# Nanobody substitutions against a winged helix-turn-helix transcriptional regulator

Target, a winged helix-turn-helix transcriptional regulator: MDTMQKLSQERVEFAANMFKLLGHPLRLRIVELLDLQGEMTVTEIQTAVEEPQSTVSIYLNRMKTVGLLTSRREGNQSFYTLAEPKLRTLLDCLRGCPLDE

Starting nanobody, numbered sequentially rather than by an antibody scheme: QVQLVESGGGLVQAGGSLRLSCAASGISVSGFVVAWYRQDPGKQRALVARIIIGGKLIYDDSVKGRFTISRDNAKNTVHLQMNSLKPEDTAVYYCNAISLDTLNEYWGQGTQVTVSS

The predicted pose of the binder on its target:
Amino acid sequence: MDTMQKLSQERVEFAANMFKLLGHPLRLRIVELLDLQGEMTVTEIQTAVEEPQSTVSIYLNRMKTVGLLTSRREGNQSFYTLAEPKLRTLLDCLRGCPLDE
Amino acid sequence: QVQLVESGGGLVQAGGSLRLSCAASGISVSGFVVAWYRQDPGKQRALVARIIIGGKLIYDDSVKGRFTISRDNAKNTVHLQMNSLKPEDTAVYYCNAISLDTLNEYWGQGTQVTVSS
């Protein structure tokens, strides 16, 4: 019998918090865009998700603050990327999961 | 209703220690990113320490090795242990929390720390 290892309490809490963070369509879409594009400006993200700039700017800054994204400045523009490489594995799983079977 | 209430500030001599506490109500701190900020007169609030997702600790370079941020989920509190205090550490310190569910941000009212030489 192959018994799977139980998740530690620390891993359970991390996973639960990550699911809370990603459990919003706008946030998940932003993460997907950055995974696919690598790096995007606030304006590029705003255009792609079709949301007001003020909403997108607040979300991006808070997603950075909580550790999901990182950013750099170049001139007057801020460029965002994913901070957590393990998110790519999760996103690959979501892309491969059939919804209509 | 979310409330963050700081305590533990005060006057201390250089080289001394203080422990700041932040009592949270209306939320469970385990579902939040928590931080301490400081504000100098006439300046914007600046990050001192943060616990981000995954439990990683972020410190401003000026406090590394001297300050320790921690969280007590059972007591629903956040702490900042401040050792080897310097006059430059004099500021108002604020507890900060961001909900991982909503990304809403909450602030305490601040507590004064004054370090005399």
């Amino acid at each position: 019998m192959d018994t799977m290892q139980k998740l530690s309490q620390e891993r359970v809490e991390f996973a639960a918090n990550m699911f809370k963070l990603l459990g919003h369509p706008l946030r998940l879409r932003i993460v997907e865009l950055l995974d696919l594009q690598g790096e995007m400006t606030v304006t590029e993200i705003q255009t792609a998700v079709e949301e007001p700039q003020s909403t997108v700017s607040i979300y991006l800054n808070r997603m950075k603050t909580v550790g999901l994204l990182t950013s750099r400045r170049e001139g007057n523009q801020s460029f965002y990327t994913l901070a957590e490489p393990k998110l790519r594995t999760l996103l690959d799983c979501l892309r491969g999961c059939p919804l209509d079977e | 209703q979310v409330q963050l209430v700081e305590s533990g500030g005060g006057l201390v001599q250089a080289g001394g220690s203080l422990r700041l506490s932040c009592a949270a109500s209306g939320i469970s701190v385990s579902g939040f990113v928590v931080a301490w900020y400081r504000q100098d007169p006439g300046k914007q609030r600046a990050l001192v320490a943060r616990i981000i997702i995954g439990g990683k600790l972020i410190y401003d370079d000026s406090v590394k090795g001297r300050f320790t941020i921690s969280r007590d989920n059972a007591k629903n509190t956040v702490h900042l242990q401040m050792n080897s205090l310097k006059p430059e550490d004099t500021a108002v310190y604020y507890c900060n929390a961001i909900s991982l569910d909503t990304l809403n941000e909450y602030w305490g009212q601040g507590t004064q720390v004054t370090v005399s030489s």

None of these nanobodies was made or assayed, so every structure and binding effect is a computed prediction.

## The CDR loops around target V66

The first trial, V33S + I53W, was predicted to improve binding and became the baseline. In CDR1, serine still touched target V66, as valine had. In CDR2, isoleucine had lain against target F14, N17, M18 and G67. Tryptophan gave up N17 but reached L21, L68 and E84, kept the backbone hydrogen bond with V66 and added a bond to the G67 backbone. A broad ring plausibly covered this largely hydrophobic patch better, although the two substitutions were not separated.

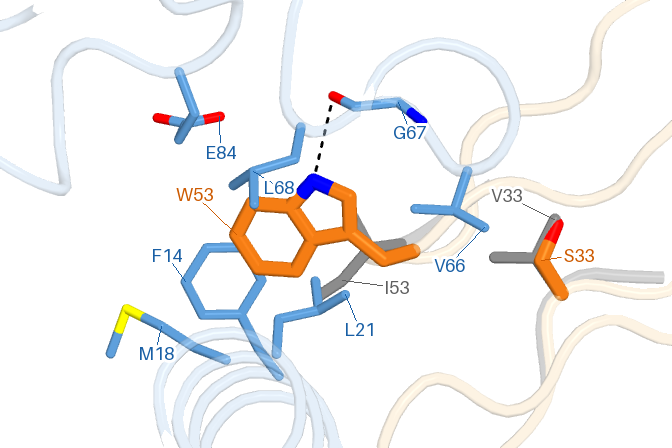
V33S + I53W near target F14, M18, L21, V66 and L68, with old side chains gray, new ones orange and target residues blue. Dashes in these pictures mark polar contacts in a single prediction; the text follows the consensus of the predictions, so the two can differ.

With S33N + L100M, predicted affinity fell sharply. Asparagine added a hydrogen bond to the backbone of target V66. Methionine, in CDR3, gained a backbone bond with target L21 but lost leucine's contact with V66 and its backbone bond to R27. Binder L103 also left V66, so the new bonds may not have made up for the lost packing.

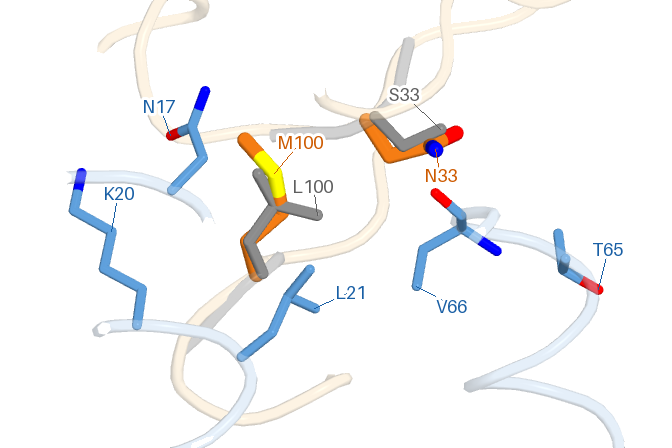
S33N + L100M beside target N17, L21 and V66.

L103W + N104Y ranked lower than the baseline. Leucine 103 in CDR3 had rested against target R27, Y59, R62 and V66, and tryptophan exchanged V66 for M63. Binder N104 had only grazed target R62, while tyrosine found no lasting contact. Nearby, binder I98 moved from target T65 to R62, suggesting that the added bulk shifted the loop.

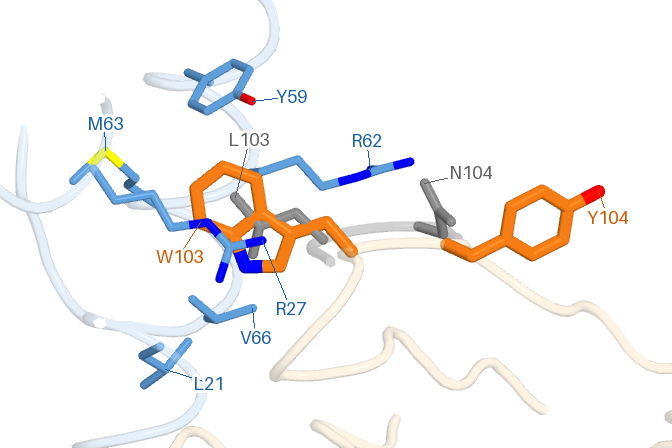
L103W + N104Y with target R27, Y59, R62, M63 and V66.

L100M + L103M also came out behind in the prediction. Both methionines lost the leucines' contact with target V66. Position 100 additionally lost its backbone bond to target R27, and position 103 its contact with Y59. Methionine is hydrophobic too, but its flexible, unbranched chain may have filled these spaces less snugly.

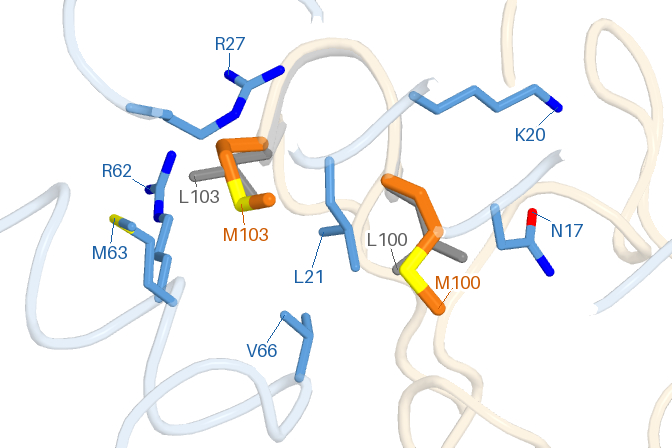
L100M + L103M near target N17, L21, R27, R62 and V66.

S33L alone was predicted to weaken binding severely. Serine had sat against target V66, whereas with leucine the nanobody could not be placed reliably, leaving no contacts to compare. Since valine had fitted here, the likely problem was leucine's longer reach rather than its hydrophobicity.

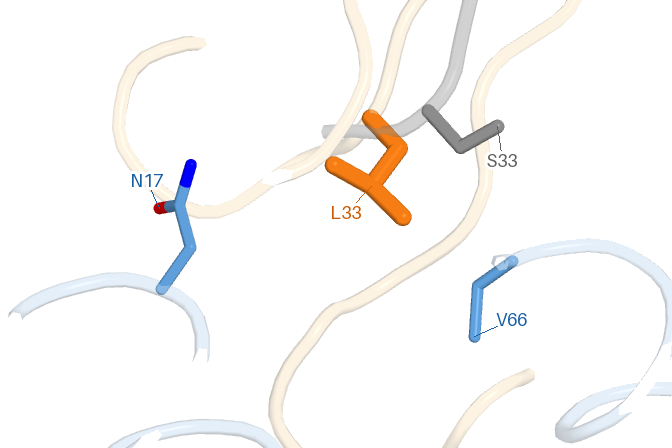
S33L next to target N17 and V66.

Predicted affinity rose with S28P + G55N + L100Y, which became the baseline. Binder positions 28 and 55 had no stable target contact before or after. Tyrosine kept leucine's packing on target N17, L21 and V66 and the backbone bond to R27, and added a backbone bond with L21. Binder W53 traded its contact and bond with target G67 for a bond to the F14 backbone and contacts with N17 and L87. Tyrosine was the most direct explanation, but the other substitutions could have helped by shaping their loops.

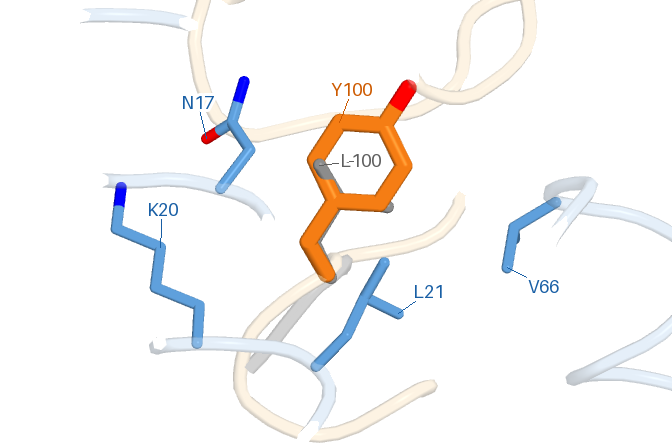
L100Y among target N17, K20, L21 and V66.

## Target T65 and the charged rim

I52F + I98L + N104Q ranked far lower. Phenylalanine in CDR2 added target T65 to isoleucine's contacts with V66 and G67, and leucine in CDR3 added R62 to T65 and V66. Glutamine, like asparagine, only skimmed target R62. Meanwhile, binder W53 lost its bond to target F14 and its contact with L87, and binder L103 lost V66. Crowding around T65 may have disturbed better interactions elsewhere.

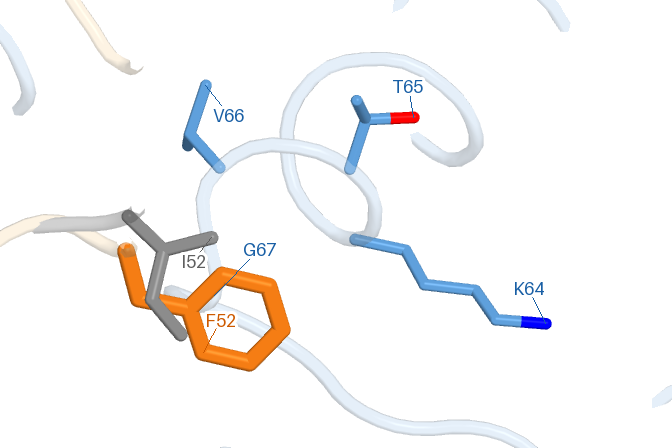
I52F beside target T65, V66 and G67.

R50D was predicted to impair binding. The CDR2 arginine had lain against target T65, which the much shorter aspartate hardly reached. The salt bridge between binder K56 and target E84 also disappeared. Lost reach, reversed charge or both could have been responsible.

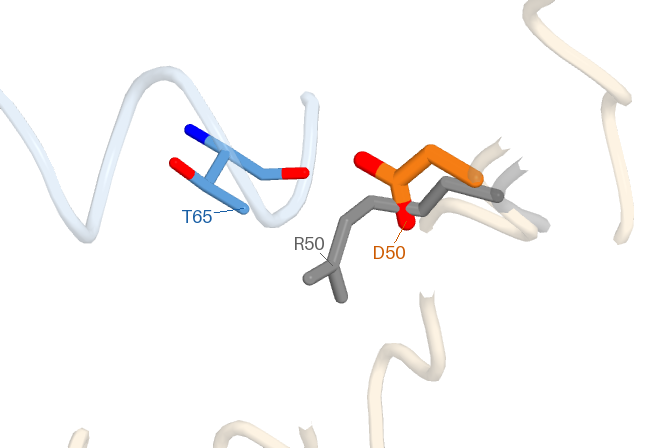
R50D near target T65.

The next trial, S30A + S33G + K56R, came out behind in the prediction. Alanine in CDR1 kept serine's hydrogen bond to target N17, as expected for a bond made by the binder backbone. Glycine, having no side chain, lost target V66. Arginine in CDR2 failed to keep lysine's salt bridge with target E84 despite the same charge, and binder E105 lost its bridge to target R62. Any of these losses could have mattered.

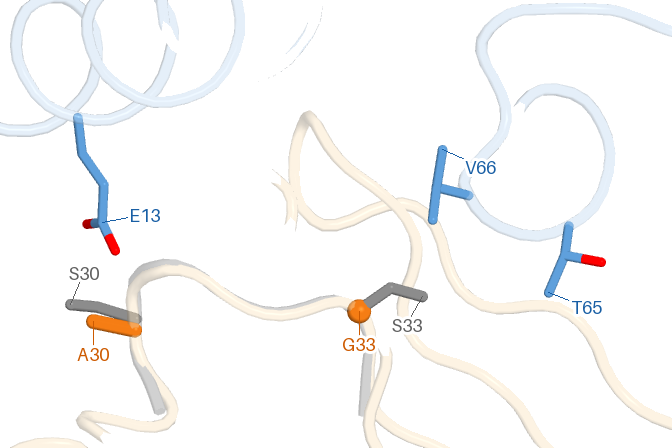
S30A + S33G with target E13, T65 and V66.

## CDR2 and CDR3 along the target helices

G54L + L103Y brought a large drop in predicted affinity. Glycine in CDR2 had just brushed target F14, while leucine packed against F14 and E84. Its neighbor W53, however, lost its bond to target F14 and its contact with N17. Tyrosine 103 gained target L21 and M63, including a bond to the L21 backbone, but gave up V66, as tryptophan and methionine had. Either new side chain may have displaced a better-fitting arrangement.

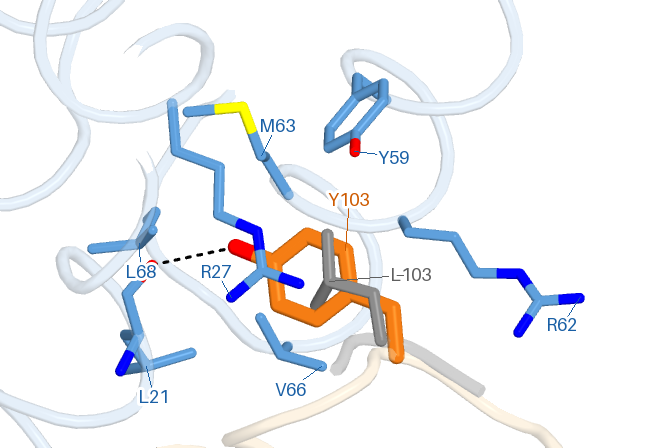
L103Y among target L21, R27, R62, M63 and V66.

D101E left predicted binding essentially unchanged, and the baseline kept aspartate. Both CDR3 residues touched target K20 and bonded to R27 through their own backbone. With the charge preserved and that bond independent of side-chain length, the extra methylene apparently had little to offer.

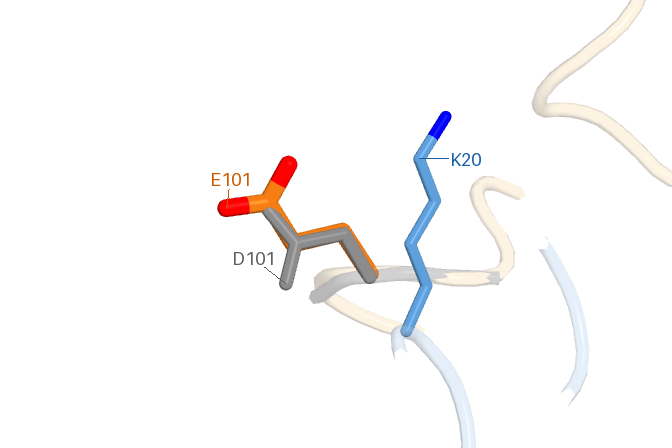
D101E next to target K20.

I58V ranked higher and was carried forward as the baseline. Neither isoleucine nor valine at this CDR2 position made a persistent contact with the target, so the contacts did not explain the gain. An indirect effect on loop support was possible.

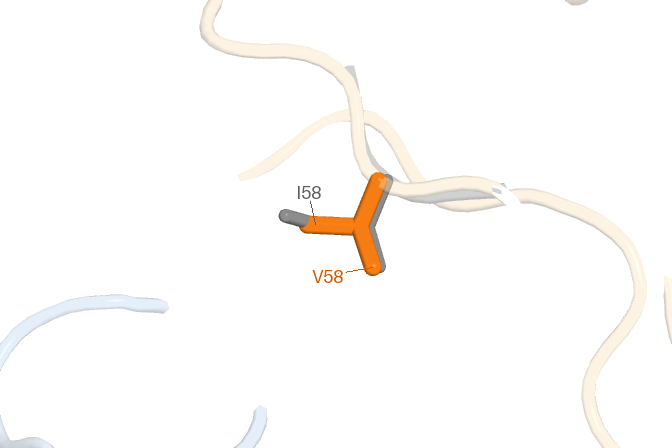
I58V, with no target residue close enough to be drawn.

S30H + I52T + Y100S was predicted to impair binding greatly. No dependable binding pose emerged. In the baseline, S30 had bonded to target N17, I52 had covered V66 and G67, and Y100 had spanned N17, K20, L21 and V66. Making the latter two smaller and more polar probably removed important packing, though the bulkier histidine could also have contributed.

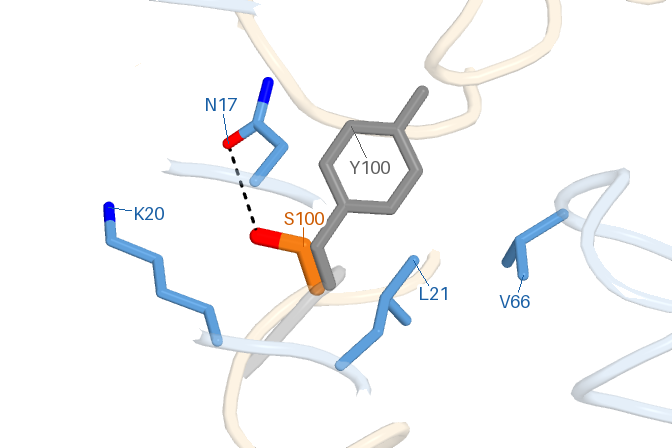
Y100S beside target N17, K20, L21 and V66.

## Target R62 and the F14 patch

E105D ranked about level with the baseline and was not kept. Glutamate in CDR3 had formed a salt bridge with target R62, while the shorter aspartate scarcely reached it. That bridge therefore seemed to contribute little, as is common for ion pairs exposed to water.

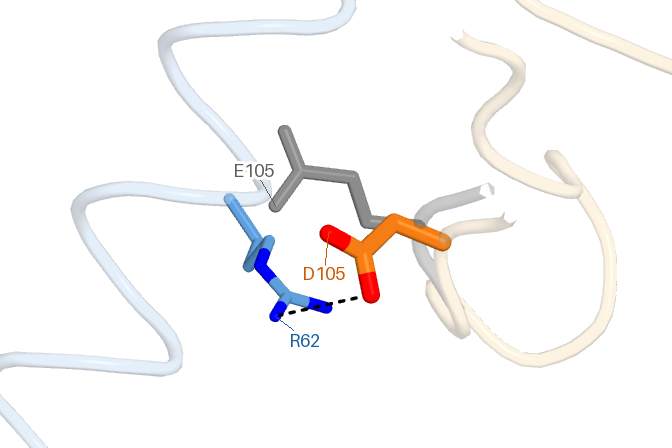
E105D near target R62.

I98L, now on its own, was predicted to weaken binding. Leucine kept isoleucine's contacts with target T65 and V66 and added R62, while binder E105 lost its bridge to R62. Given the E105D result, that loss was unlikely to be the whole cause, and isoleucine's branching near the backbone may simply have fitted better. The drop was smaller than with I52F + I98L + N104Q, hinting that the other substitutions there had added to the cost.

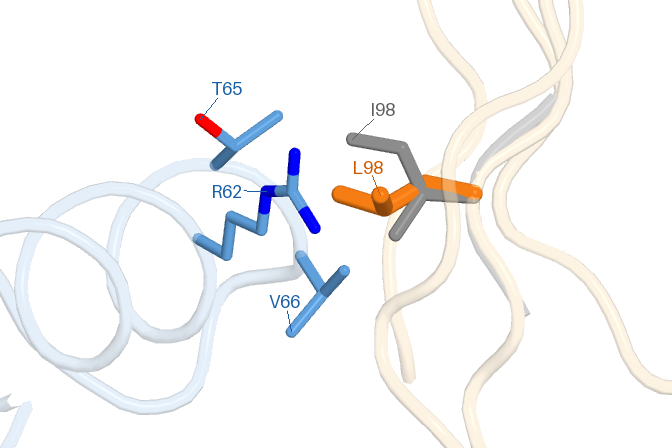
I98L with target R62, T65 and V66.

With W53Y, predicted affinity fell. Tyrosine retained target F14, M18, L21 and E84 and the backbone bond with V66, and picked up N17. It lost tryptophan's contacts with target L68 and L87 and the bond to the F14 backbone, while binder Y100 lost target K20. This single substitution suggested that the patch rewarded the larger indole ring, and perhaps its hydrogen-bond donor.

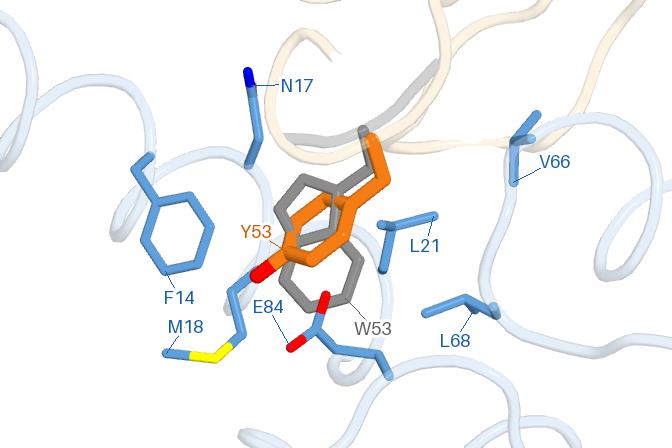
W53Y among target F14, M18, L21, L68 and E84.

## The whole interface

The best design carried S28P + V33S + I53W + G55N + I58V + L100Y. It ranked far higher than the starting nanobody, with a confidently predicted interface.

Final nanobody: QVQLVESGGGLVQAGGSLRLSCAASGIPVSGFSVAWYRQDPGKQRALVARIIWGNKLVYDDSVKGRFTISRDNAKNTVHLQMNSLKPEDTAVYYCNAISYDTLNEYWGQGTQVTVSS

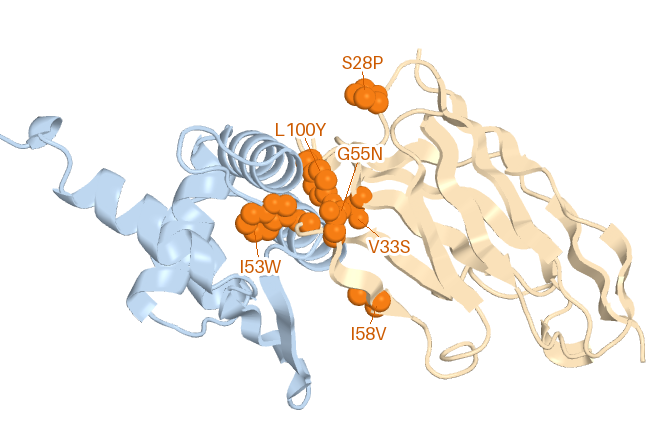
The final complex, with the target pale blue, the binder pale orange and side chains that differ from the start as orange spheres.

The predictions favored tryptophan at binder position 53, covering target F14, M18, L21, L68 and L87, and tyrosine at 100, lying across target N17, K20, L21 and V66. The support for tryptophan was firmer, because it was examined in a single substitution.

Around target V66, they favored close-fitting binder side chains: a small serine at 33, isoleucine at 52 and 98, and leucine at 103. Leucine was disfavored at both 33 and 98. Designs with aromatics at 52 or 103, methionine at 100 or 103, glycine at 33 or leucine at 54 also ranked lower, though always alongside other substitutions.

At the rim, the predictions preferred arginine to aspartate at binder position 50, against target T65, and tentatively lysine at 56, opposite target E84. Either acidic residue served at binder positions 101 and 105, and valine was favored at 58 without touching the target. Above all, the predictions argued against adding contacts at the expense of the packing on target V66 or the fit of binder W53.